Sequence changes in a minibinder against a BrnT family toxin

The target is a BrnT family toxin from Pseudomonadota.

Target sequence: MKITSHPAKRQATLDNRGLDLDVDGAEAFAGRTLTLADDRHDYGEPRFQTYGFVRGRLVMVVWTPRGEARHVISMRHCHDKEARKVLPYLA

Starting minibinder sequence: MRELSLDELLRVARRAAEAARREARAFARELGASSVSGVQVVARTPRGRRLKVVIEPIIHRDGSVTFLLSADGRILAISGDLDRAIESLRRQ

Predicted complex (target, then binder):
């Protein structure tokens, strides 16, 4: 899986949330997923939200395509309300 | 993992796309219990290469679907025109 991220954001997310945008992003994308386009705003680039699992917990990954790579912008664990809405749609 | 020719992949992808579009409309209207699945296979190209092909649906707010096509972890296309995207694999 070809993944990139901004190094400062990768480190901050690891420090603040215990999530590695590259390593955990690859795990989240590799399993059962649901991907939604975030077209509510004009971000100047396409933006996607992928729900997946990292170490058995549901995460939401914000990313954009850059060439052949998935550029991961952010990642967080999902709260209970969000998880209840999303889990039925994960394969 | 299944190994498919590109013609077999086209047939499988068309069926998956029809199913994904049906489920995306349900998702946009209500909280249906069905999952939205993609395709993960090994595809043989006419040039003799074997690629791990992943096709993932992307659901838009209006209920439409586009597809993320990857080969060996590399994004090759994000498109609603899955046939054209898969045909590009013939050059691989």

All structures and binding outcomes described here are computed predictions, not measurements.

1. The starting design serves as the parent sequence, and the first variant makes two changes in one of its loops, G32Y and V36Y. Binder Gly32 grazes target Tyr89, with which binder Val36 shares a backbone hydrogen bond. The variant ranks far lower. The new Tyr32 rests on target Pro88, but Tyr36 has no lasting contact, so the missing backbone bond may contribute.

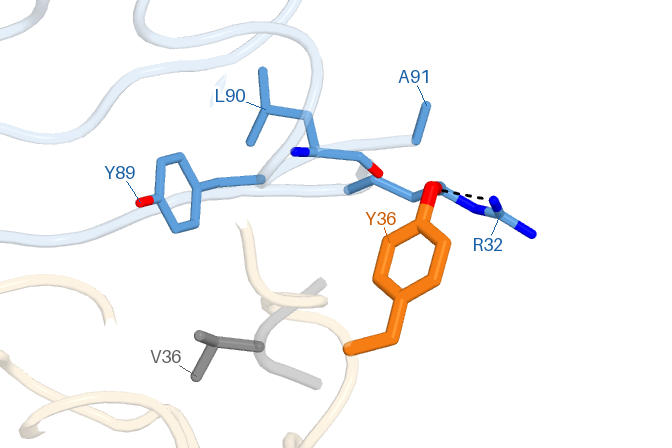
The V36Y site, with the old side chain in gray, the new one in orange, and target Arg32, Tyr89, Leu90 and Ala91 in blue. In every panel, a dashed line is a polar contact in that particular model; the description keeps to bonds found in a majority of the models.

2. P57A alters a proline in the binder's second strand that brushes target Thr35, and R74Q replaces a fourth-strand arginine salt-bridged to target Glu68. Computed binding goes down sharply. Ala57 makes no stable contact, and Gln74 lies against target Lys2 instead. Despite some new contacts, the binder also loses its Glu56 salt bridge to target Arg70 and its loop contacts with target Tyr89 and Ala91. Lost charge pairing is a plausible cause, though neither change is isolated.

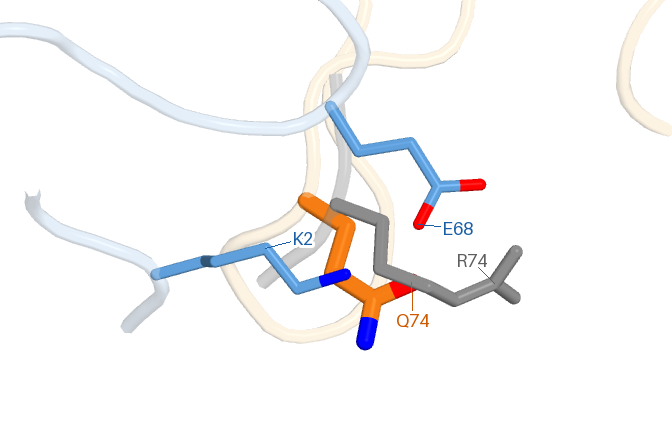
R74Q beside target Lys2 and Glu68.

3. F27Y and I78N make two hydrophobic binder positions more polar. Phe27, in the first helix, sits against target Leu34, Leu36 and Tyr89, while Ile78, in the fourth strand, covers target Phe48 and Pro65. The pair is predicted to impair binding. Tyr27 loses target Leu34 and Asn78 hardly reaches either partner, suggesting that one or both patches prefer a nonpolar side chain.

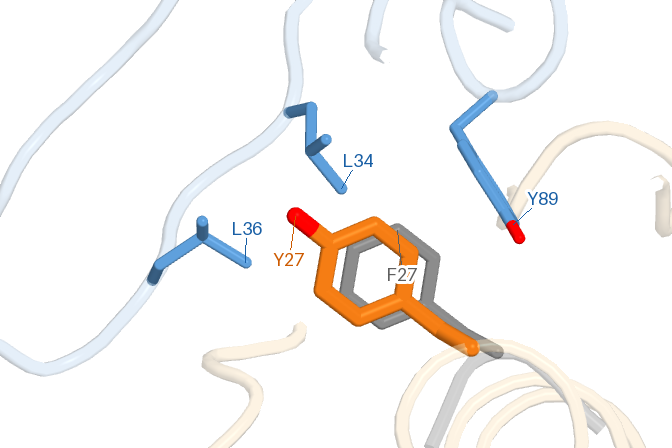
F27Y with target Leu34, Leu36 and Tyr89.

4. R61M removes a binder loop charge lying close to the like-charged target Arg40. It comes with I75E, at a fourth-strand isoleucine that contacts target Pro65, Glu68 and Arg70 and pairs with the backbone of Glu68. This variant ranks far lower, and the binder cannot be placed reliably on the target. Any relief of repulsion at position 61 may be outweighed by losing the hydrophobic side chain at 75.

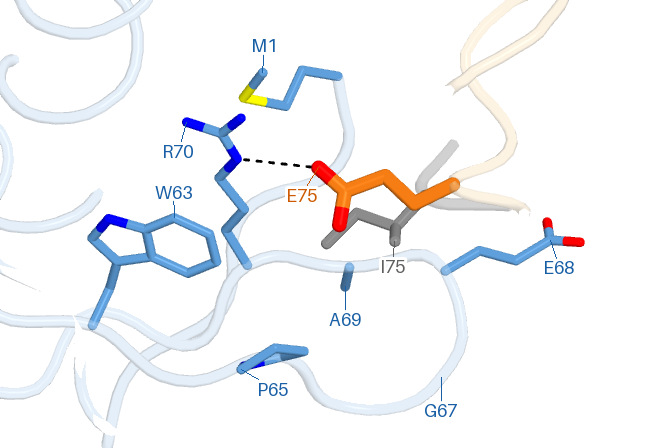
I75E among target residues including Pro65, Glu68 and Arg70.

5. E30W and I58Y introduce two aromatic residues. Binder Glu30, in a loop, only skims target Tyr89, whereas Ile58, in the second strand, fits against target Thr35, Ala37 and Phe48. Computed binding falls steeply, leaving no dependable model of the complex. A tyrosine ring may be too large for the space at 58, although the tryptophan could also be responsible.

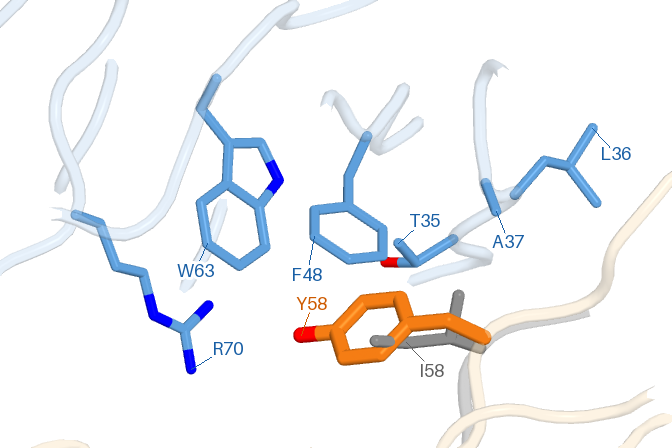
I58Y and nearby target residues, including Thr35, Ala37 and Phe48.

6. S34Y and S70Y enlarge two binder serines, one in a loop at the edge of target Pro88 and Tyr89, the other in the third strand just touching target Arg70. The changes are predicted to be very harmful. The binding arrangement is uncertain, so contacts offer no explanation, but these lightly engaged sites may have little spare room.

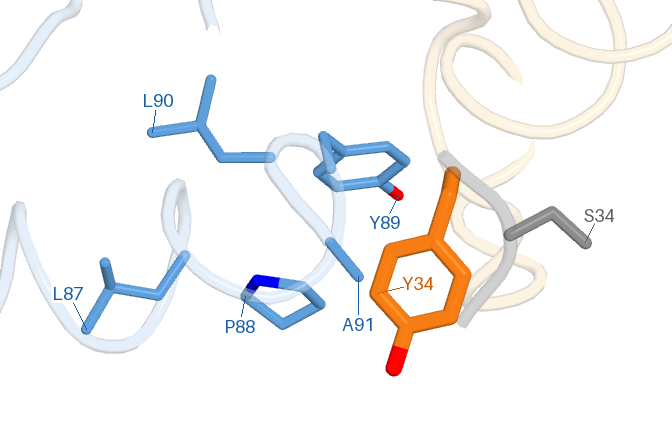
S34Y alongside the target segment from Leu87 to Ala91.

7. S34L changes the same loop serine near target Pro88 and Tyr89, and L68F replaces a third-strand leucine that leans on target Trp63. The variant ranks far below the parent sequence. No well-defined complex emerges. Both changes add bulk, so crowding at either site is a possible reason.

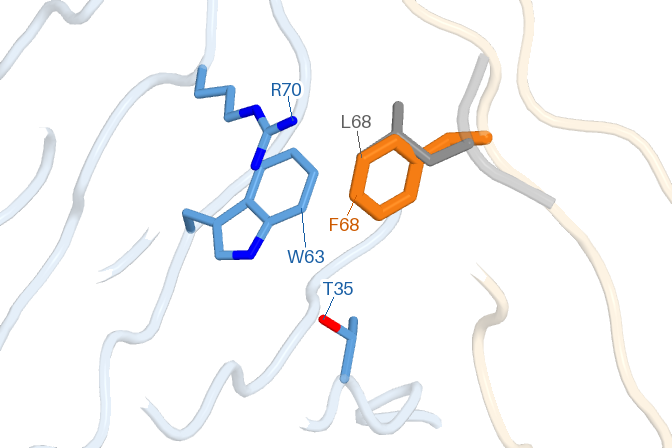
L68F with target Thr35, Trp63 and Arg70.

8. G32W puts a large ring on the binder glycine that grazes target Tyr89, while L68V shortens the leucine against target Trp63. Computed binding goes down. Val68 still meets Trp63, and the Trp32 backbone hydrogen-bonds to Tyr89. However, binder Ser35 and Ile75 lose contact with target Ala91 and Arg70, respectively, so the cost may lie in shifts at neighbouring positions.

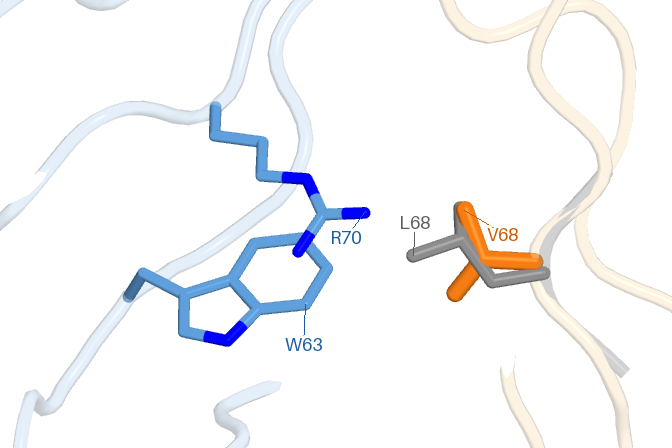
L68V next to target Trp63 and Arg70.

9. A33R changes a binder loop alanine in faint contact with target Pro88, and I58F changes the isoleucine seated on target Thr35, Ala37 and Phe48. Together they are predicted to impair binding severely. As with tyrosine at 58, the binder finds no reliable placement. This strengthens the inference that a ring fits poorly there, though both variants carry a second change.

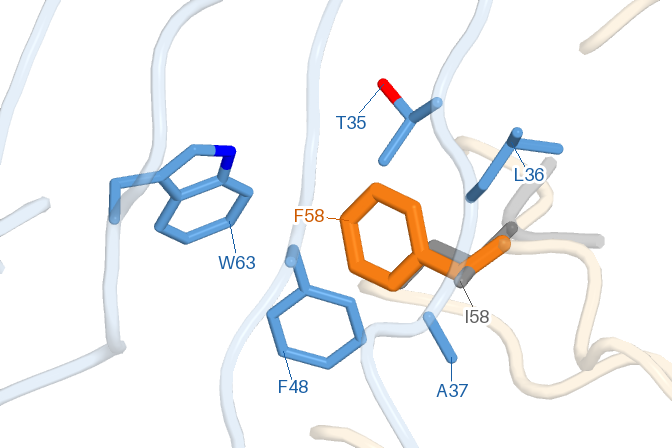
I58F with target Thr35, Leu36, Ala37, Phe48 and Trp63.

10. H60K and I75K place lysines at binder His60, which meets target Ala37 from the second strand, and at Ile75, which lies over target Pro65, Glu68 and Arg70. The variant ranks much lower, with no trustworthy bound structure. Although target Glu68 offers an opposite charge, lysine at 75 may pack less well than isoleucine and be repelled by target Arg70.

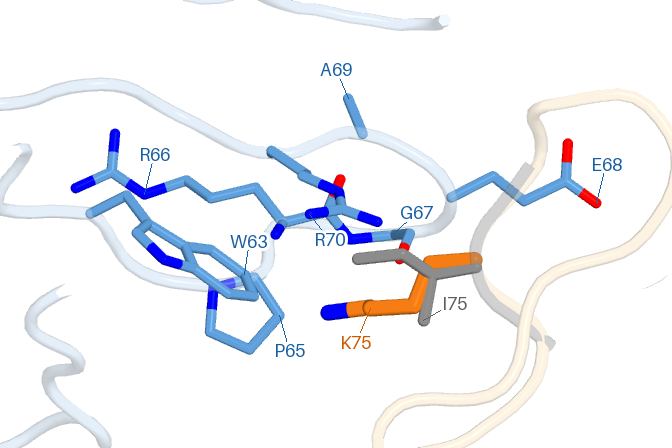
I75K, overlaid on the parent's pose, with target residues including Pro65, Glu68 and Arg70.

11. V36Q and I75D alter two branched, nonpolar binder residues whose backbones bond to target Tyr89 and Glu68, respectively. The combination is predicted to be harmful. Asp75 keeps its backbone bond and forms a salt bridge with target Arg70, but neither it nor binder Ile78 now covers target Pro65. Gln36 loses the bond to Tyr89. The new charge pair apparently does not make up for these losses.

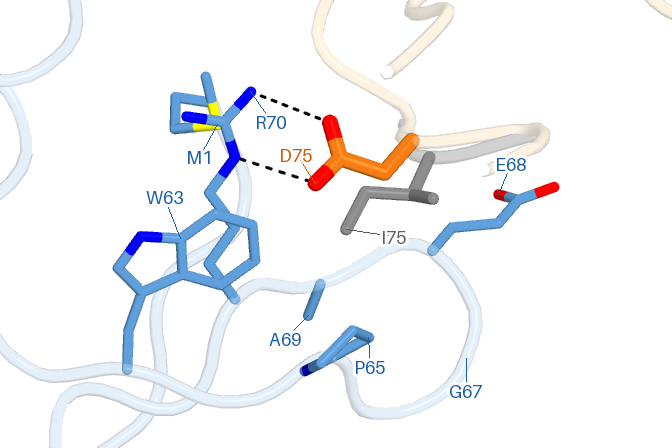
I75D amid target residues including Trp63, Pro65, Glu68 and Arg70.

12. V36F and I75K vary the same two binder positions, the backbone partners of target Tyr89 and Glu68. Computed binding drops greatly, and the model yields no clear binding mode. Every variant with a charge at 75 has ranked lower, whatever its sign, which suggests a preference for nonpolar packing there without excluding harm from the accompanying changes.

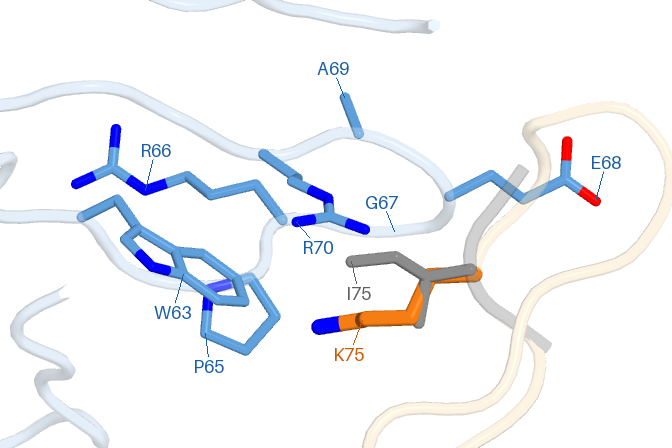
I75K in this variant, superimposed on the parent's pose, with target Trp63 and Pro65 through Arg70.

13. F27L and I58V trim two binder side chains while keeping them hydrophobic. Phe27 spans target Leu34, Leu36 and Tyr89, and Ile58 meets target Thr35, Ala37 and Phe48. The variant ranks lower. Val58 retains its partners, but Leu27 keeps only Tyr89. Uncovering the target leucines is the more visible explanation, although valine may also fill its site less fully.

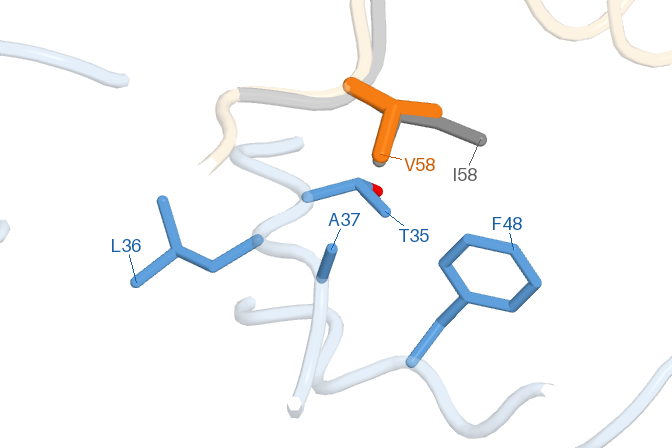
I58V against target Thr35, Leu36, Ala37 and Phe48.

14. G32Y is combined with L76K in the fourth strand. Binder Gly32 and Leu76 make only glancing contact with target Tyr89 and Glu68, respectively. The changes are predicted to impair binding. Lys76 gains a salt bridge to Glu68 and the Tyr32 backbone bonds to Tyr89, yet binder Ser35 and Val36 lose their hold on target Ala91 and Tyr89. Each variant with an aromatic residue at 32 loses at least one of these contacts, hinting that bulk there disturbs the loop.

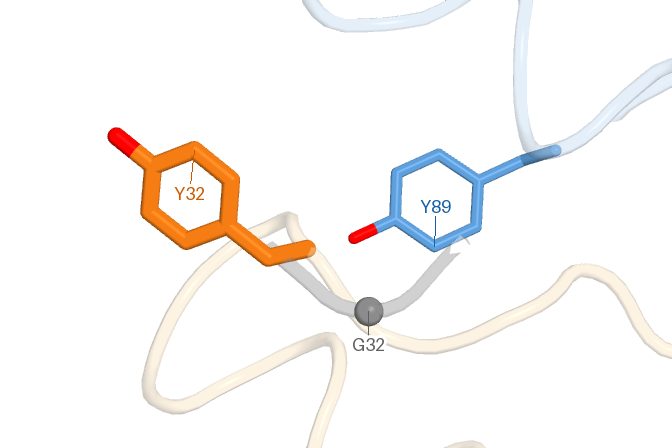
G32Y beside target Tyr89.

15. Q40R changes a glutamine in the binder's first strand that has no persistent target contact, and L68N replaces the leucine resting on target Trp63. Computed binding goes up, and this variant becomes the parent sequence. Binder Arg40 hydrogen-bonds to the backbone of target Phe29, Ala30 and Gly31, while Asn68 only brushes target Trp63 and Arg70. Binder Ser70 gains a hydrogen bond to Arg70, and binder Glu56 trades its salt bridge with that residue for a hydrogen bond to target Thr35. Arginine suits the free carbonyl oxygens at the end of a helix, which may explain the gain, but its effect cannot be separated from that of L68N.

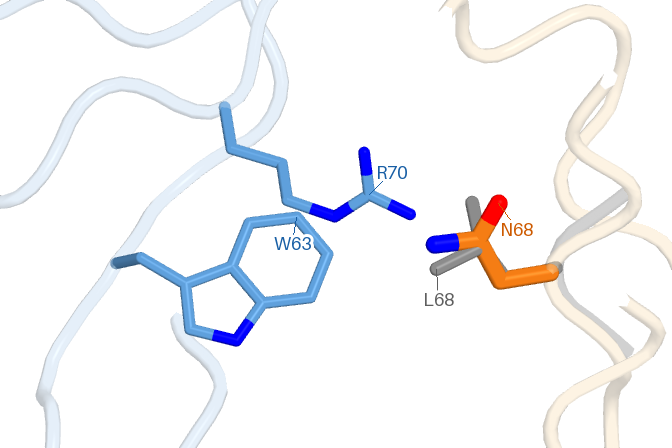
L68N with target Trp63 and Arg70.

16. On this new parent sequence, L31E and S35P alter the loop after the first helix. Binder Leu31 has no regular target partner, and Ser35 now hydrogen-bonds to the backbone of target Ala91. The variant ranks far higher, and both changes are carried forward. Pro35 lies against Ala91, Glu31 remains without a steady contact, and binder Arg61 gains packing with target Asp39. These modest differences do not explain so large a gain. Proline may stiffen the loop in a suitable shape, and glutamate may suit a position that faces solvent.

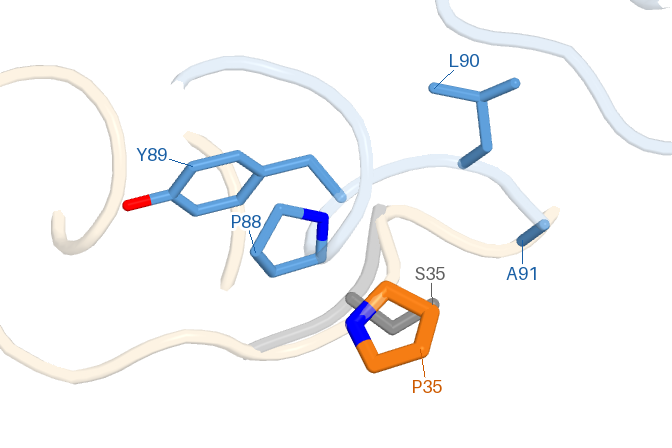
S35P near target Pro88, Tyr89, Leu90 and Ala91.

17. H60Y replaces the binder histidine against target Ala37, and Q92R changes the binder's C-terminal residue, which has no consistent target contact. Computed binding is about the same, and the parent sequence is retained. Tyr60 reaches target Asp39 as well as Ala37, while Arg92 stays unengaged. Position 60 appears to tolerate the larger ring without evident benefit.

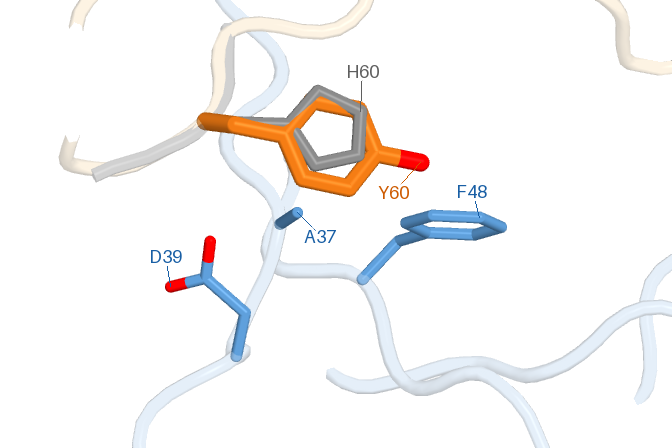
H60Y with target Ala37, Asp39 and Phe48.

The best design overall is variant 16, which carries L31E, S35P, Q40R and L68N. It ranks far higher than the starting design, and its interface is predicted with confidence.

Final minibinder sequence: MRELSLDELLRVARRAAEAARREARAFAREEGASPVSGVRVVARTPRGRRLKVVIEPIIHRDGSVTFNLSADGRILAISGDLDRAIESLRRQ

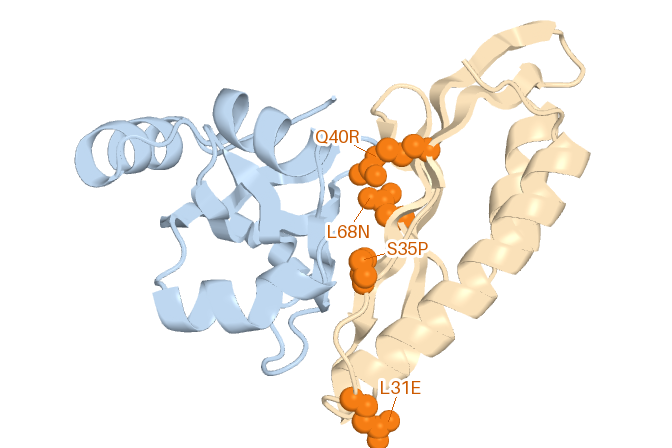
The whole final complex, with the target in pale blue, the binder in pale orange, and side chains that differ from the start as orange spheres.

Against this target, the predictions favor backbone pairing flanked by closely fitted hydrophobic side chains. In the final model, binder Ile59 pairs with the backbone of target Thr35 and Ala37, and binder Val36, Gly73 and Ile75 pair with target Tyr89, Lys2 and Glu68, respectively. The favored binder side chains are phenylalanine at 27, over target Leu34, Leu36 and Tyr89, and isoleucine at 58, 75 and 78, across the surface around target Phe48 and Pro65.

Around this core, the highest-ranked design has salt bridges from binder Arg74 to target Glu68 and from binder Glu56 to target Arg70, the latter present again in the final model. The predictions also favor two pairs of binder changes: arginine at 40, reaching the backbone of target Gly31, with asparagine at 68, and proline at 35, against target Ala91, with glutamate at 31.

They disfavor binders with a ring at 58, a charge at 75, larger residues at loop positions 32, 34 or 36, reduced nonpolar contact at 27 or 78, or loss of the arginine at 74. A new salt bridge or hydrogen bond does not ensure better predicted binding when existing contacts are lost. Because every variant carries two changes, each preference at a single position remains an inference.